Side-chain replacements in a minibinder against a Mycobacteroides DUF3558 protein

The surface covered by the binder was a set of strands and adjoining loops on a DUF3558 domain-containing protein from Mycobacteroides, where hydrophobic and neutral polar residues lay alongside several acidic ones. The starting design, a 79-residue minibinder, laid its second helix across this surface, while its first helix met the target's N-terminal segment and its third reached acidic loop residues. All structures and binding effects described here came from computational prediction, and none was measured in a laboratory.

Target sequence: MTSLRAACALTLAITCASCGQPDRPEPVASEAPTSALAPLDLGRSDGTTFDPCHAFTPSELRNWGLTPQQVYAVGGVNTGLRGCEWESASNTEIWNLNMFVSNVTVQSMWDKGEKKIAVAGVDAAQHQEPEMCVVTLPAQRSSVSVNLGGDSGRAGIDLCAKAVEIAKGTLPKIPK

Starting binder sequence: GEKERRAEEFLRELRAWLERALRAIAENESLSEAEKRREGRKAVIRAYQGLYPFFVIEGDEEKTRRFREYLRRARAEID

Each step replaced binder residues in the baseline, the best design up to that point, and was judged against it.

1. With I45→H, Y52→I and E58→V, binding was predicted to be much poorer. On helix 2, I45 had rested against target G149, G150 and D151; histidine kept the G149 contact and hydrogen-bonded to the G150 backbone. Isoleucine at 52 still met target H127 and M132 but no longer V134, and valine at 58 lost the contact with target I14. Thinner packing may have contributed, although no single replacement could be blamed. The starting design remained the baseline.

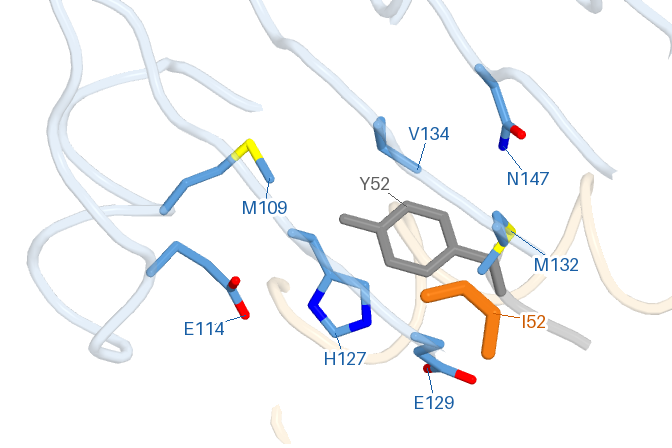
Y52→I, with the old side chain in gray, the new one in orange and target residues, including H127, M132 and V134, in blue. Here and below, any dashes link polar atoms that lie close in one sampled model; the text goes by what most predictions agree on, which may be fewer bonds.

2. Judged by the prediction, F10→L with R46→H was a loss for binding. Binder R46 had formed salt bridges with E85 and E87 on a target strand, whereas the shorter, largely neutral histidine only packed against and hydrogen-bonded to E85. On helix 1, F10 had covered target L10, T11 and I14, but leucine merely grazed I14. Lost charge pairing or lost packing could each explain the result, and neither replacement was kept.

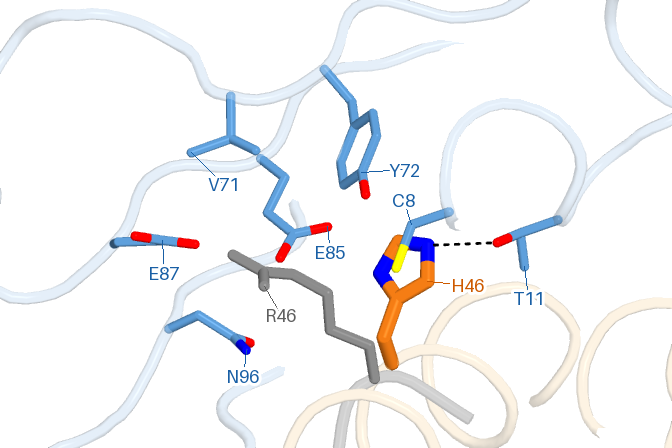
R46→H, shown with target residues including E85, E87 and N96.

3. As a result of R46→L, G50→Q and R68→A, computed affinity decreased. Leucine at 46 still touched target E85 but could form no salt bridges, and alanine at 68, on helix 3, gave up the bridge to target E129. Glutamine at 50 offered only a marginal contact with target N98. The removal of two positive charges facing acidic residues was the likeliest cause, and the baseline stood.

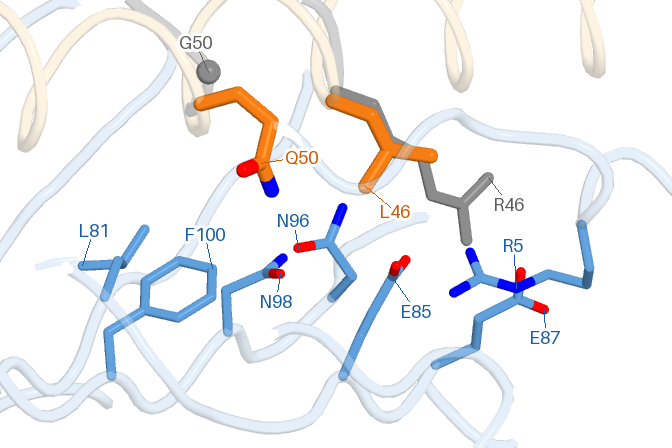
R46→L and G50→Q, shown with target residues including E85, E87 and N98.

4. R41→K and I45→M rendered the binder more potent at binding the target in the model. The longer, flexible methionine kept target G149 and G150 and traded D151 for the strand residues W95 and N96. R41 had bridged to target D151 but also lay near the like-charged target R154; lysine only brushed D151. Broader packing and less repulsion were both plausible benefits. The binder also shifted, bringing its F10 against target T79 and its W17 against target V74. Both replacements entered the baseline.

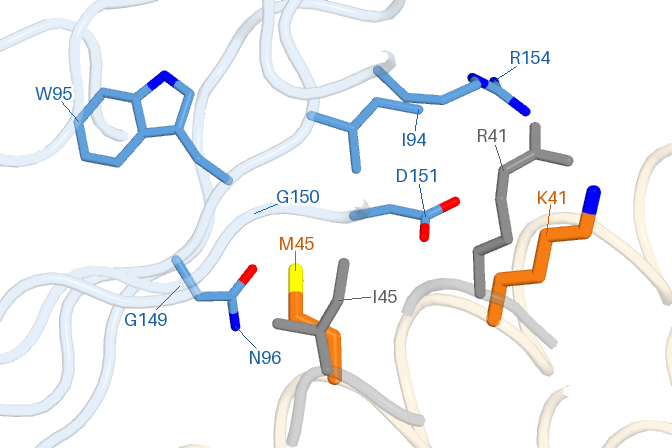
I45→M and R41→K, shown with target residues including W95, N96, D151 and R154.

5. As for V56→L with R75→Q, the binder was predicted to end up binding worse. Leucine, late in helix 2, retained target M109 and the backbone hydrogen bond to target K112 but lost V104, so its extra bulk brought no extra packing there. Glutamine at 75 abolished the salt bridge from helix 3 to target D151, perhaps a greater cost now that binder position 41 no longer supplied one. Both were discarded.

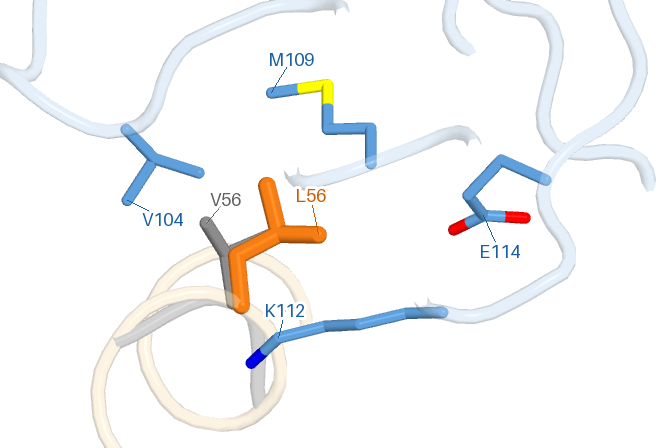
V56→L near target V104, M109 and K112, with the old binder laid onto the new pose.

6. For Y52→A with V56→Q, the model expected binding to rise. Alanine kept only target F100, surrendering the tyrosine's contacts with H127, M132 and V134. Glutamine preserved the valine's contacts, added target F100 and hydrogen-bonded to the target strand residues T136 and S145. Its ability to pack while offering an amide to hydroxyl groups probably outweighed the lost ring, though it was not tested alone. Both replacements were carried forward.

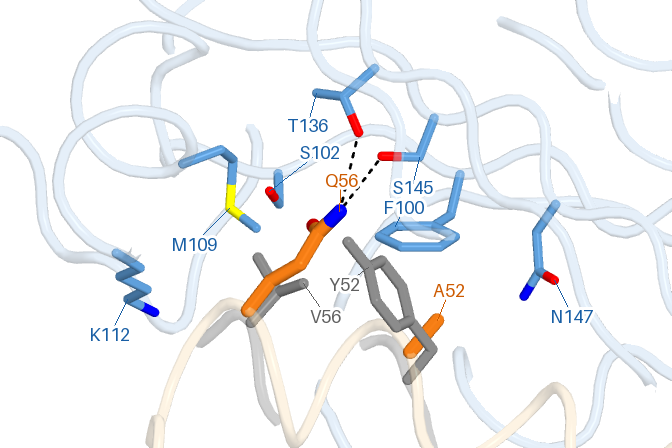
V56→Q and Y52→A, shown with target residues including F100, T136 and S145.

7. Once E13→G, Y48→K and F55→K were made, modelled binding was far poorer. Binder Y48 had hydrogen-bonded to target E129 and lain against E129 and M132, but lysine found no stable partner despite its complementary charge. Lysine at 55 touched target E114 and H127 without the former backbone hydrogen bond to K112. Glycine at 13 lost target N78 and may also have loosened helix 1. These losses could not be separated, and the baseline was unchanged.

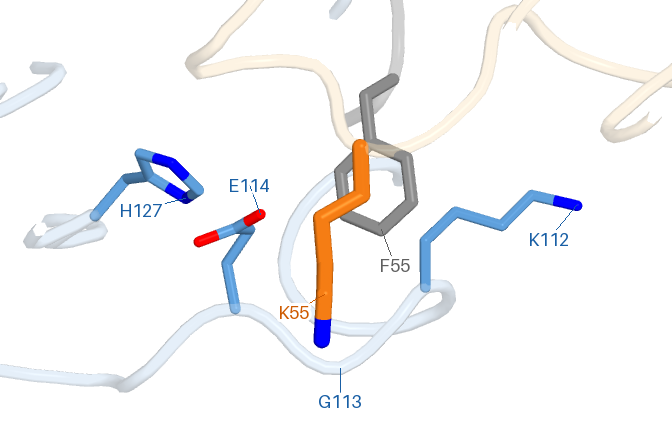
F55→K near target K112, E114 and H127, with the old binder laid onto the new pose.

8. On the computed evidence, A52→Y, P53→M and A76→R together were a gain for binding. The restored tyrosine recovered target H127, M132 and V134 and hydrogen-bonded to E114, suggesting that alanine had been tolerated rather than helpful in step 6. Methionine at 53 kept target F100 and exchanged T79 for the more hydrophobic L81; removing a proline may also have steadied helix 2. Position 76 had no lasting target contact before or after. All three joined the baseline.

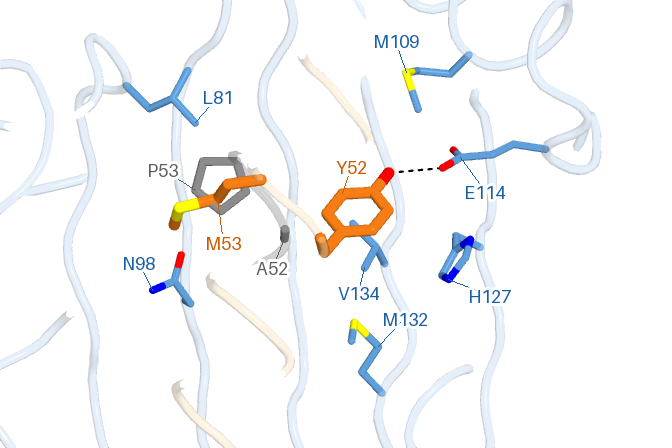
A52→Y and P53→M, shown with target residues including L81, E114, H127 and M132.

9. Following F67→M and E69→R, predicted affinity decreased sharply. Neither helix 3 position engaged the target consistently in either design, so direct contacts did not explain the result. The binder shifted and its M45 lost target I94 and W95, possibly because packing among the binder's own helices had changed. The pair was not retained.

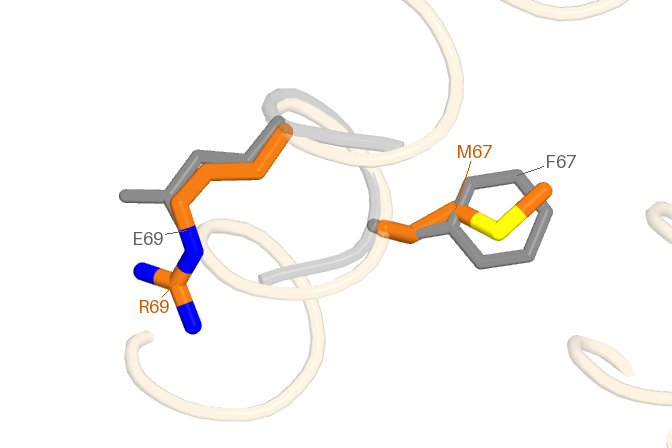
F67→M and E69→R, with the old binder laid onto the new pose and no target residue close enough to be drawn.

10. E13→V, M45→Q and R75→W left the binder far less potent in predicted binding. M45 had spanned target I94, W95, N96, G149 and G150, whereas the polar glutamine kept only G149 of these and turned to the backbone of target E131. Tryptophan at 75 lay against target D151 and S152 but could not replace the salt bridge, and valine at 13 scarcely reached target N78. Lost nonpolar packing and charge pairing probably both mattered, and the baseline was kept.

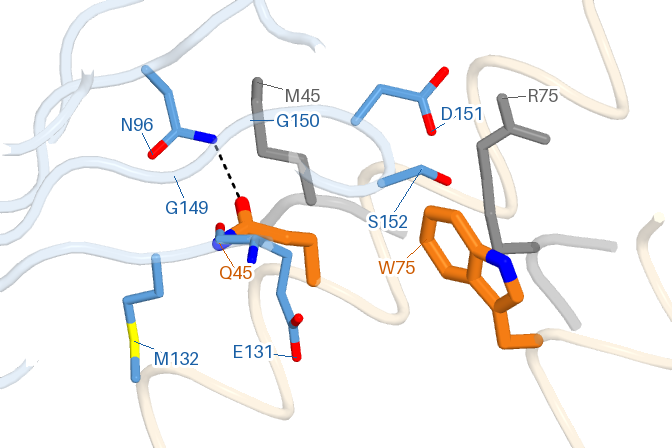
M45→Q and R75→W, shown with target residues including E131, G149, D151 and S152.

11. With K42→R, Q49→N and I57→Y, the design ended up binding worse in the model. Arginine preserved the salt bridge to target E87, and tyrosine at 57 left target L81 for L42, S102, V104 and a hydrogen bond to the G80 backbone. The shorter amide at 49 kept its hydrogen bond to target N147 but lost that to N96, while binder Q56 lost its bond to target S102. The new contacts apparently did not compensate, and none of the three was adopted.

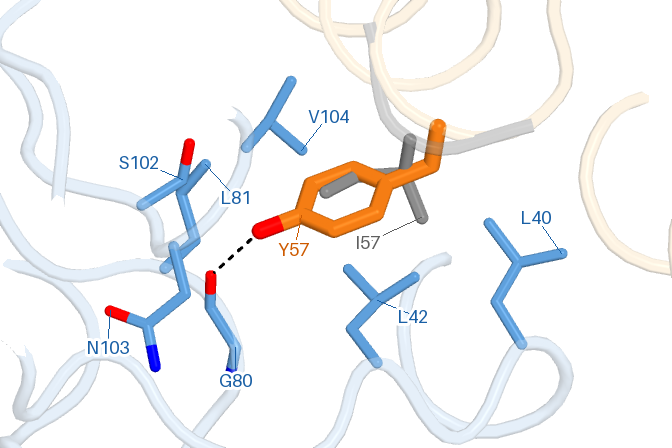
I57→Y, shown with target residues including L42, G80, S102 and V104.

12. For W17→F with S30→E, binding was expected to fall steeply. On helix 1, W17 had rested on target A32, whereas phenylalanine met T11 and L12 instead. Glutamate at 30, in a binder loop, only skimmed target M1. As the pose shifted, binder M45 again lost target I94 and W95, so the harm may have been indirect. The baseline stayed as it was.

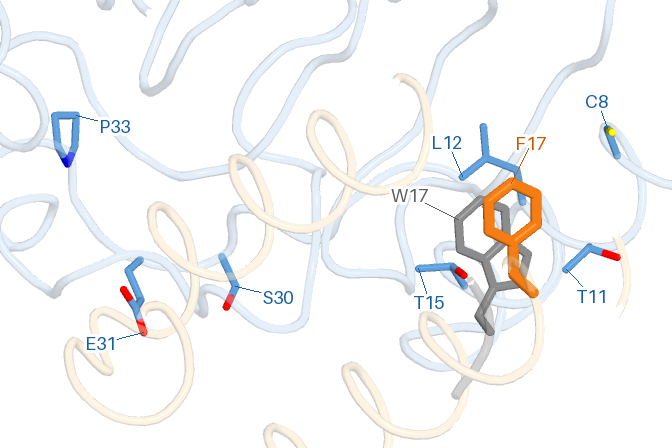
W17→F, shown with target residues including T11, L12 and P33.

13. When R6→Q, K42→A and R46→E were introduced, binding was computed to be much poorer. Alanine removed one salt bridge to target E87, and the charge reversal at 46 removed those to E85 and E87. The binder took up a different pose, with its E46 against target G76, N78 and T79, plausibly because the acidic pair now repelled it. Glutamine at 6 made only slight contact with target L40. The variant was set aside.

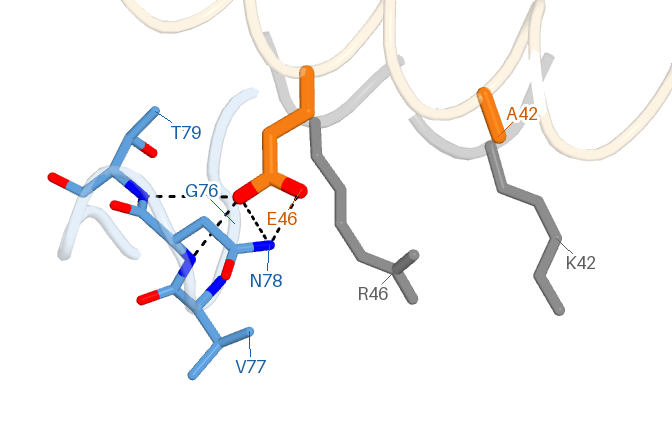
R46→E and K42→A with target G76, V77, N78 and T79, the old binder being laid onto the new pose.

14. As modelled, F10→Y, K41→R and K42→V amounted to a large loss for binding. In the baseline, F10 touched target L40, K41 lay against target I94 and D151, and K42 bridged to target E87. The variant could not be placed reliably, leaving no new contacts to interpret. Valine lacks the lysine's charge and is poorly suited to helices, but its role remained conjecture. Nothing was carried forward.

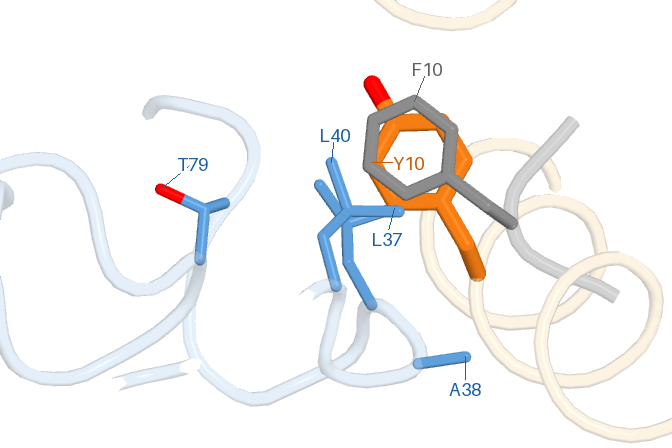
F10→Y near target L37, A38, L40 and T79, with the variant laid onto the earlier design's pose.

15. As a result of A21→S and G50→L, predicted affinity dropped greatly. Neither original residue had a persistent target contact, and serine gained none. Leucine met target Y72, V74 and F100, but with the binder in a different pose. Together with step 3, this suggested that the baseline arrangement left little room for a large side chain at 50. Both replacements were dropped.

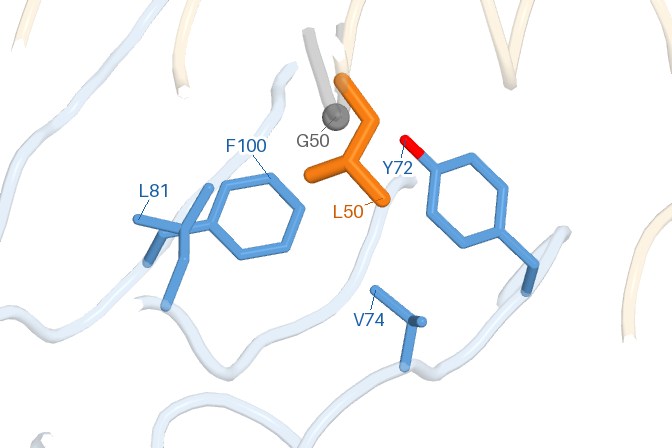
G50→L near target Y72, V74, L81 and F100, with the old binder laid onto the new pose.

16. M53→Y and R72→E were predicted to render the binder much less potent at binding the target. Tyrosine kept target L81 and F100 and added S145, although the overall pose was different. On helix 3, R72 had bridged to target E131, whereas glutamate placed a negative charge near target E129. Repulsion was the more evident explanation, but an effect of the rigid ring could not be excluded. The baseline was retained.

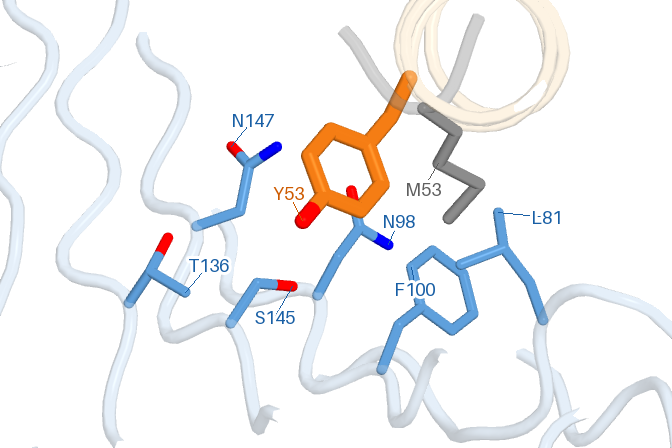
M53→Y, shown with target residues including L81, F100 and S145.

The best design overall was that of step 8, with far better predicted binding than the start and a confidently modelled interface. It carried R41→K, I45→M, P53→M, V56→Q and A76→R, with Y52 restored.

Final binder sequence: GEKERRAEEFLRELRAWLERALRAIAENESLSEAEKRREGKKAVMRAYQGLYMFFQIEGDEEKTRRFREYLRRARREID

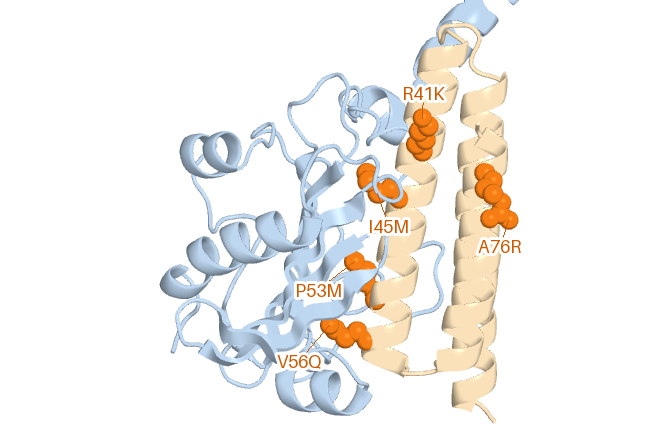
The whole final complex, with the target in pale blue, the binder in pale orange and the side chains that differ from the start as orange spheres.

Because replacements were always made in groups, the preference at any one position remained an inference. The predictions favored an interface carried by helix 2, with flexible nonpolar side chains at 45, against target I94 to N96, and at 53, against target L81 and F100. They favored glutamines at 49 and 56 to hydrogen-bond with polar strand residues, and aromatic residues at 48, 52 and 55, although the ring at 52 was not indispensable. Around this core they favored positive charges: binder K42 and R46 facing the target's E85 and E87 pair, and binder R68, R72 and R75 facing target E129, E131 and D151, respectively. They argued against neutralizing or reversing those charges, making 45 polar or placing a large residue at 50, and for caution with W17 and with helix 3 positions that did not touch the target.